# Designing a minibinder against a Pseudonocardiaceae ferredoxin subunit

The target is the ferredoxin subunit of nitrite reductase and ring-hydroxylating dioxygenase from Pseudonocardiaceae.

Target sequence: MRRGSVVVRQIGPDEILVETPERRVIAASECPHRKGRMRFGRVDPKRMSITCPLHYSTFDLLTGQQLSGPPCGPLRVSVAEHESPR

Starting binder: SNRELLRLFQRVADALIRDMRRGRNPLYAADEDKERLMDFAESFPDDSPVARGLIVFFRALVEYGQKRTPEALREFRRIVREIERVLREAAQ

This is the structural model for those sequences.
């Protein structure tokens, strides 16, 4: 796995940055299910999803919608363009 | 303390591996201790060996839960041994 392909970093008290080669997403750092911290989540860059390790709640990073795991509200996300002019 | 962190990590990892060997999804295994471990990990800076190791551990836990194969279990156990080494060095 290439080290530069996915970055997950705490950028404020309640927010993480998820960065893939194509996208930048700012997401809430607390899992909507319970008190999991998305800083420790696993990103699947092909699906653009993040999974909380406590109970495997999985969210779409582009919409915030829950994809799987114990039912909960959506993850708050804010998608930014990663594109440069070309 | 770093000694308390090591003992907590070992307890969590042992509980998870026990469930994995029994063919169970460790969804709620060691639930309170997983939360405590995550809280401990959050107190370290991102660039510390401890925080980096625990990030790798939690991501490996997710990967196991998504695959649930004998190969994924072997990889999870390999990662646990590596993280144990990191935590022992930090507890020195």

All structures and binding outcomes here are predicted from models of the complex, not measured.

## 1. Mutant I55R

If we swap in I55R, does the binder hold the target any differently?

Result: Yes, it is predicted to lose some hold. In the binder's third helix, arginine packs against target F40 as isoleucine did, but binder F44 loses its backbone hydrogen bond to target R39, a possible cause. The starting design remains the incumbent, the best so far.

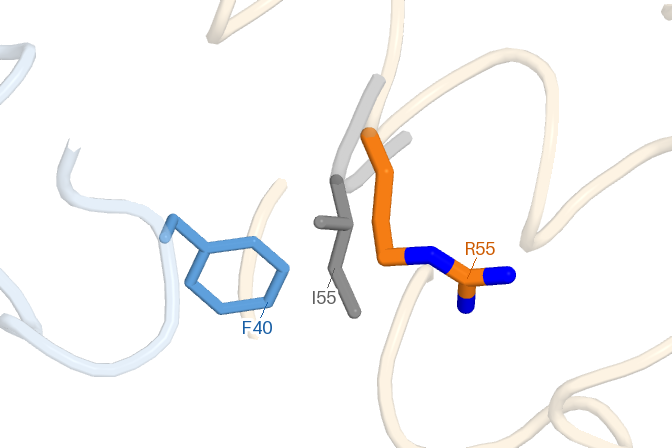
I55R beside target F40, with the old side chain gray, the new one orange and the target blue. Throughout, dashed lines are the polar contacts of just the one model drawn; a bond that most other predictions lack is treated as absent in the text.

## 2. Mutant M38P/E42L

Could M38P/E42L give the binder a tighter hold?

Result: No, the predicted hold is far looser, with no reliable placement on the target. In the incumbent's second helix, M38 touches target G36, R37, F40, P53 and L54, while E42 forms a salt bridge with target R37. Proline can disrupt a helix and leucine cannot pair with a charge, so either change could be responsible.

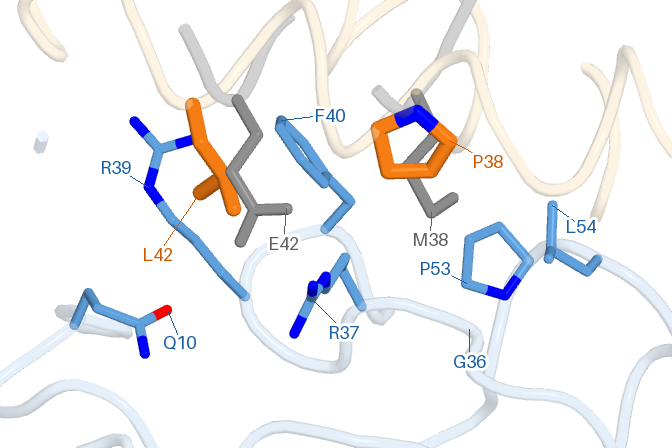
M38P/E42L with target residues including R37, F40, P53 and L54.

## 3. Mutant P26A/L61I

Does P26A/L61I compromise binding?

Result: It doesn't; it strengthens predicted binding. Binder loop position 26 has no lasting target contact either way. In the third helix, I61 keeps leucine's backbone hydrogen bond to target Y56 and adds packing against it, as does binder Q66. A snugger fit around that aromatic residue may help, though neither change is tested alone. This mutant becomes the incumbent.

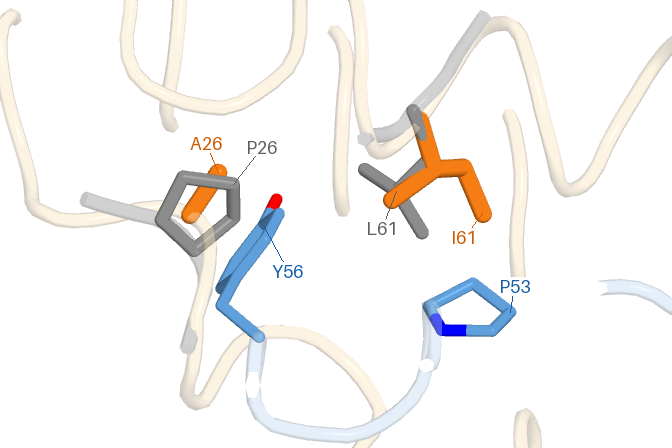
P26A/L61I with target P53 and Y56.

## 4. Mutant L27E/A41L

What is the impact of L27E/A41L on binding strength?

Result: Predicted strength falls sharply. Binder loop residue L27 lies against target H55 and Y56, whereas glutamate retains only H55. Position 41, in the second helix, touches target F40 with either side chain. A charge beside the aromatic pair or crowding at F40 could explain the loss.

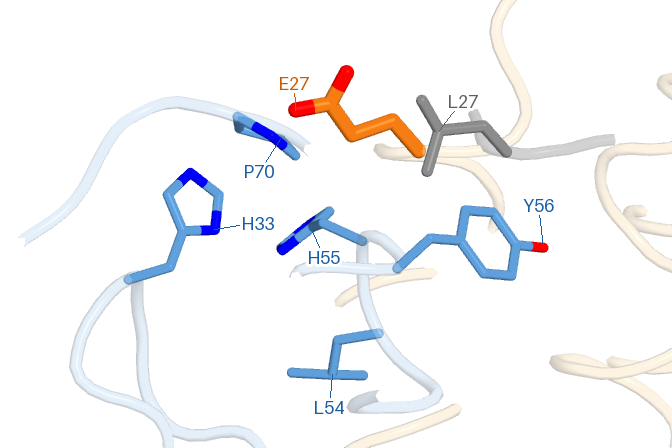
L27E near target H55, Y56 and P70.

## 5. Mutant L16V

Does L16V help or hurt?

Result: Neither, by prediction. Position 16, in the binder's first helix, makes no sustained target contact as leucine or as the smaller valine. The incumbent stays.

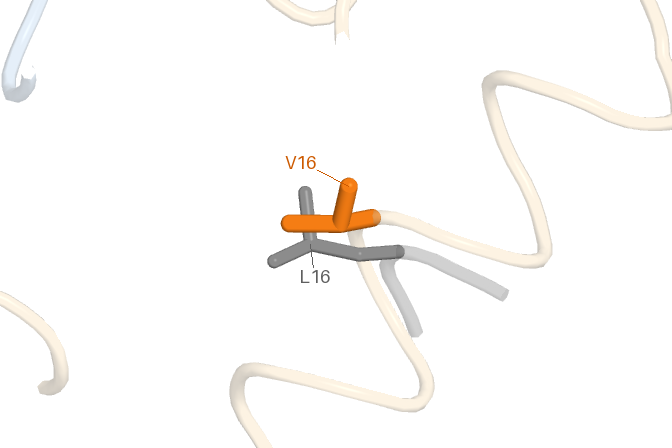
L16V, with no target residue close enough to show.

## 6. Mutant I55R

Does I55R strengthen the hold now that the binder carries P26A/L61I?

Result: No, predicted binding gets weaker. R55 preserves the packing on target F40 but brings a positive charge close to target R39. Binder L27 loses target H55, and binder M38 loses target G36 and P53. These losses may outweigh new bonds from binder E35 and D39 to target R37.

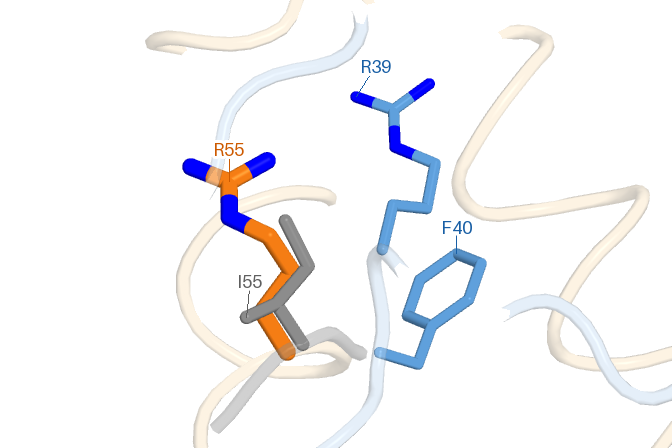
I55R with target R39 and F40.

## 7. Mutant D46E/R59T

If we swap in D46E/R59T, does the hold change?

Result: Yes, the modelled hold loosens. Binder loop residue D46 forms a salt bridge with target R39, which the longer glutamate only grazes. In the third helix, R59 hydrogen-bonds to the backbone of target R39 and G41; the short threonine keeps only its packing on target R42. Either lost anchor could matter.

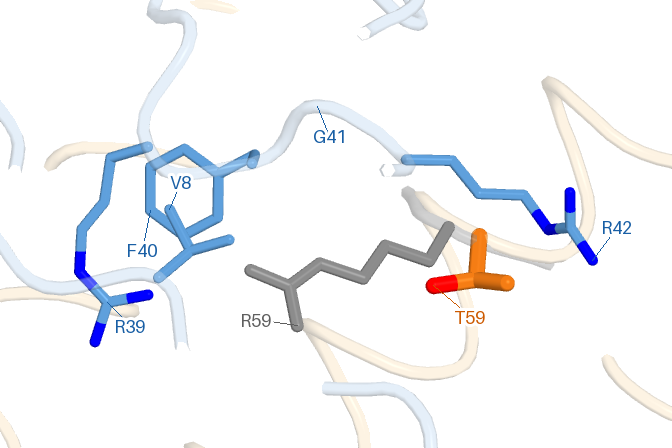
R59T with target V8, R39, F40, G41 and R42.

## 8. Mutant F58M/I61L

Could F58M/I61L tighten the binder's grip?

Result: No, a looser grip is predicted. In the third helix, methionine still reaches target F40 and P53 but lacks phenylalanine's flat ring. The restored L61 only brushes target P53 and Y56, giving up the hydrogen bond and packing that I61 makes with Y56. Both changes may worsen the fit.

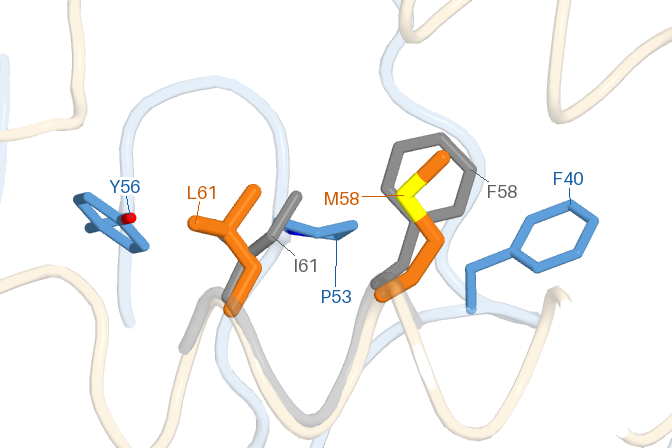
F58M/I61L with target F40, P53 and Y56.

## 9. Mutant V62D

Does V62D compromise binding?

Result: Yes, severely, according to the prediction. In the third helix, V62 nestles against target R42, T51, P53 and Y56. Aspartate gains a salt bridge to R42 but leaves T51 and P53, and binder K34 and R59 each lose a hydrogen bond to the target backbone. The site seems to value nonpolar packing above an extra charge pair.

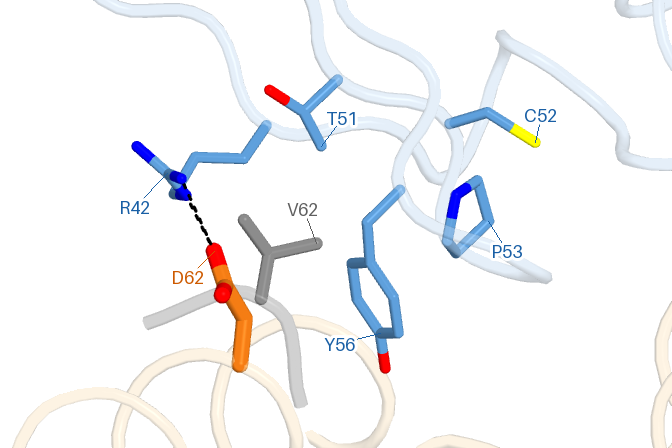
V62D with target R42, T51, P53 and Y56.

## 10. Mutant L16V/A29V

How does L16V/A29V affect binding strength?

Result: Predicted strength increases. Neither binder position keeps steady contact with the target, yet the interface shifts. Binder Y28 gains packing on target R34, binder E35 gains a backbone hydrogen bond to target R37, and binder K34 moves its hydrogen bond from target L54 to P53. Binder L27 and M38 lose target Y56 and G36, respectively.

Since L16V alone was neutral, the gain probably comes from A29V or the combination, perhaps by reshaping the loop around position 29. This mutant is the new incumbent.

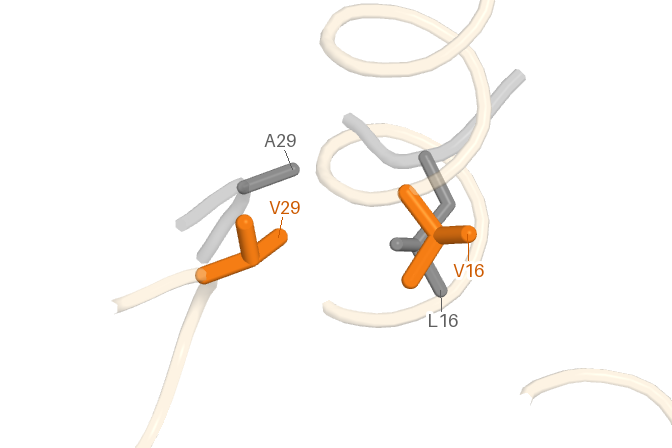
L16V/A29V, with no target residue near enough to draw.

## 11. Mutant F58R/R59L

Does F58R/R59L help or hurt?

Result: It hurts predicted binding badly, and the binder finds no dependable position on the target. The pair puts a charge where binder F58 meets nonpolar target F40 and P53. It also removes the side chain that bonds to the backbone of target R39 and G41. This mutant cannot separate the two effects.

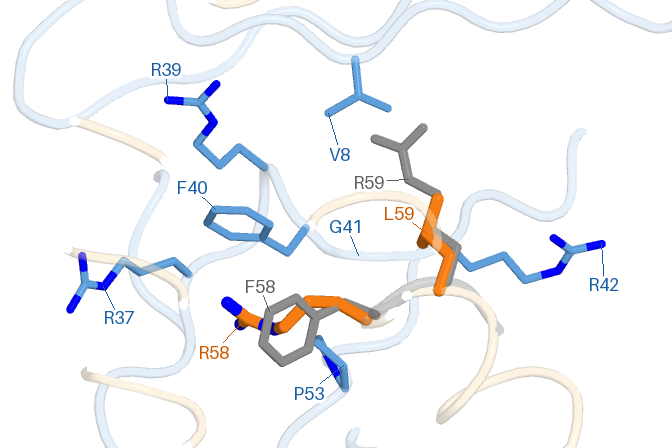
F58R/R59L laid onto the incumbent's pose, near target R39, F40, G41 and P53.

## 12. Mutant D39I

Does D39I strengthen the binder's hold?

Result: No, predicted binding stays roughly where it was. In the second helix, isoleucine gives up aspartate's salt bridge to target R37 and makes no lasting contact. That bridge appears dispensable, perhaps offset by new contacts from binder K34 and E35 to target L54. The incumbent keeps D39.

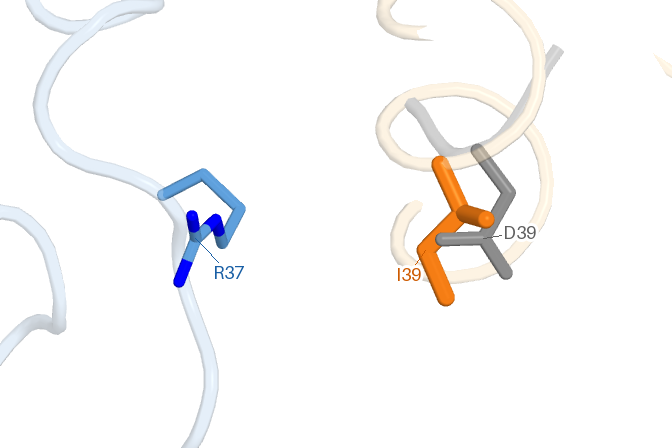
D39I beside target R37.

## 13. Mutant D31N/V62I

If we swap in D31N/V62I, does the binder hold on differently?

Result: Yes, it is predicted to lose much of its hold. In the second helix, D31 hydrogen-bonds to target H55, which neutral asparagine scarcely reaches. The bulkier I62 keeps target R42 and P53 but trades T51 for Y56. The lost bond, the altered fit or both may be responsible.

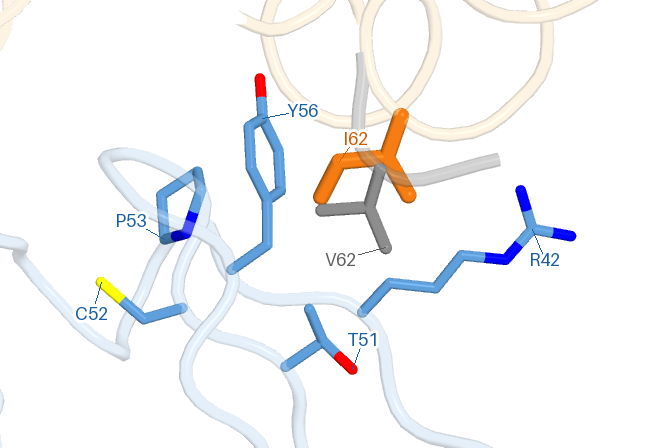
V62I with target R42, T51, P53 and Y56.

## 14. Mutant E42Y

Could E42Y give a tighter hold?

Result: No, the computed hold is far looser. Binder E42 forms salt bridges with target R37 and R39 and packs on target F40. Tyrosine instead hydrogen-bonds to target Q10 and S29 and lies against Q10 and R37. These contacts apparently cannot replace a negative charge between the arginines.

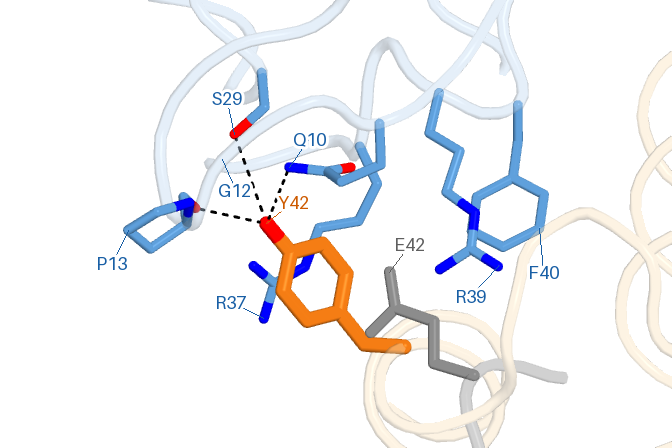
E42Y with target Q10, S29, R37, R39 and F40.

## 15. Mutant F58R

Does F58R on its own compromise binding?

Result: Yes, predicted binding is heavily compromised, with no trustworthy bound arrangement. Replacing the binder's ring against target F40 and P53 with arginine is damaging even when binder R59 is kept. This nonpolar patch likely tolerates charge poorly.

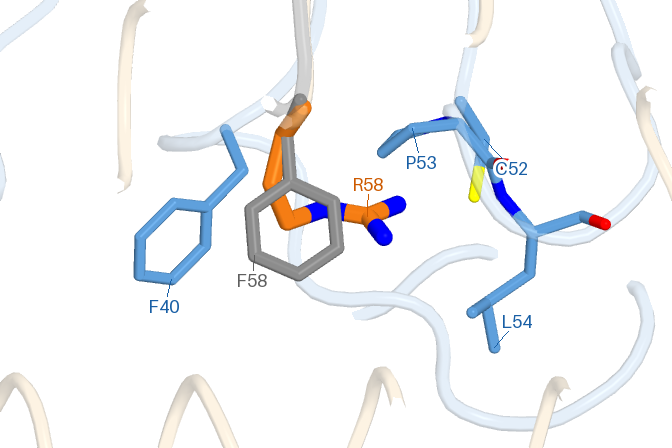
F58R laid onto the incumbent's pose, with target F40, C52, P53 and L54.

## 16. Mutant D31Y

What does D31Y do to binding strength?

Result: Predicted strength decreases. Tyrosine still packs on target H55 but loses aspartate's hydrogen bond, and binder Y28 slips off target R34. Packing alone seems a poor substitute for a polar partner to the histidine.

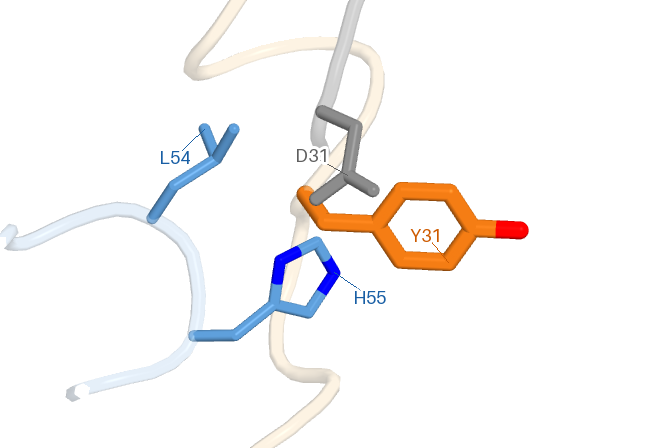
D31Y with target L54 and H55.

## 17. Mutant E35P/M38Y

Does E35P/M38Y help or hurt?

Result: It hurts greatly in the model. Proline loses binder E35's backbone hydrogen bond to target R37 and may distort the second helix. Y38 keeps methionine's contacts with target R37 and F40 but exchanges L54 for G36. Neither change can be singled out.

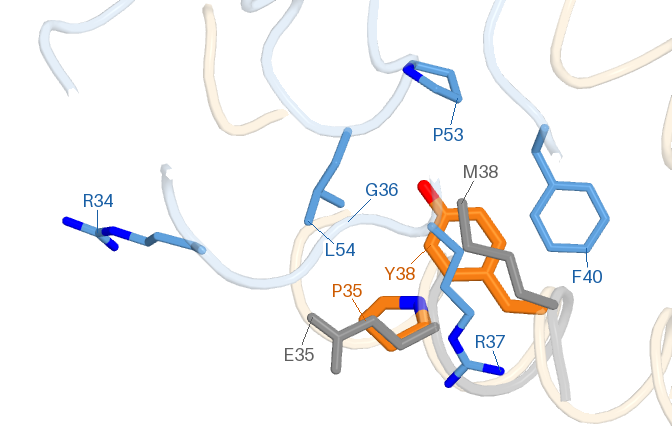
E35P/M38Y with target G36, R37, F40 and L54.

## 18. Mutant D31Y/D46A

Does D31Y/D46A strengthen binding?

Result: No, predicted binding weakens. Binder Y31 again lacks the hydrogen bond to target H55, and A46 cannot form aspartate's salt bridge to target R39. D31Y already weakens binding alone, so the cost of D46A is unclear.

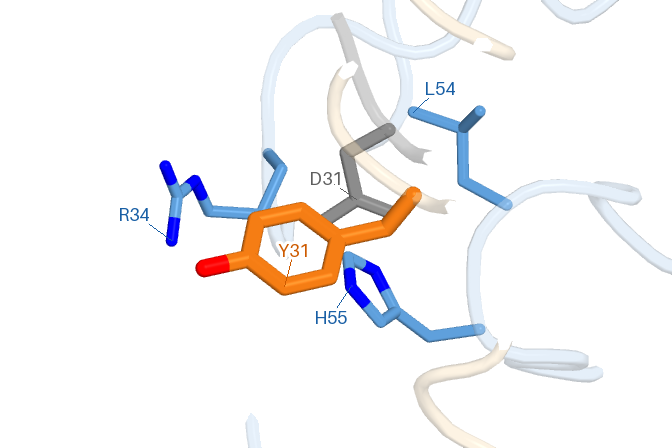
D31Y with target R34, L54 and H55.

## 19. Mutant I55R

If we swap I55R into the incumbent carrying L16V/A29V, does the hold change?

Result: Yes, it is predicted to hold on better. Binder R55 again packs on target F40 close to the like charge of target R39, while binder M38 loses target L54. These contacts do not explain the gain. The same change lost twice on earlier incumbents, so its effect seems to depend on the surrounding sequence. This mutant becomes the incumbent.

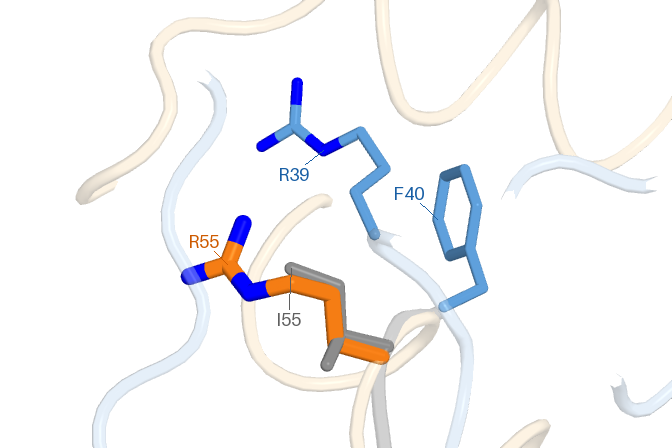
I55R alongside target R39 and F40.

## The best design

The last incumbent, L16V/P26A/A29V/I55R/L61I, is predicted to bind far better than the starting binder, with a confidently modelled interface.

Final sequence: SNRELLRLFQRVADAVIRDMRRGRNALYVADEDKERLMDFAESFPDDSPVARGLRVFFRAIVEYGQKRTPEALREFRRIVREIERVLREAAQ

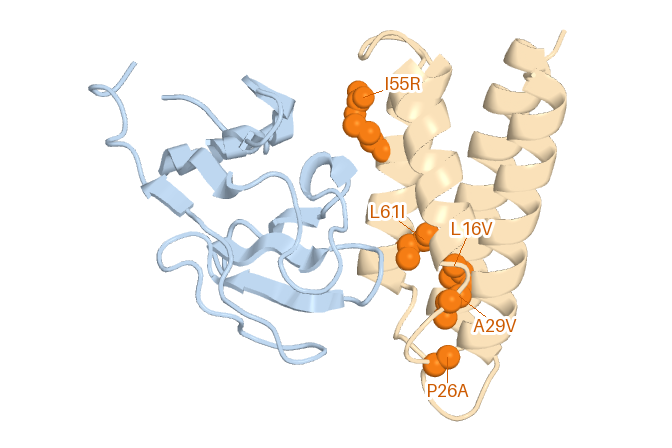
The final complex, with the target pale blue, the binder pale orange and side chains that differ from the start as orange spheres.

## What this target wants

The predictions favor nonpolar packing on target F40 and P53, supplied by the binder's aromatic F58 and compact V62, with M38 and A41 also against F40. Binder I61 against target Y56 is favored too, though its evidence comes from paired changes.

Around that patch, they favor an acid at binder position 42 facing target R37, and aspartate at 31 bonding to target H55. Binder D46, paired with target R39, and R59, reaching the target backbone, look worth keeping, although neither is changed alone. Binder D39 is replaceable.

The predictions argue against arginine at binder position 58, aspartate at 62 and tyrosine at 31 or 42, and less directly against proline in the second helix. Changes away from the target can help, as L16V/A29V shows, and R55 is favored only in the sequence that includes that pair.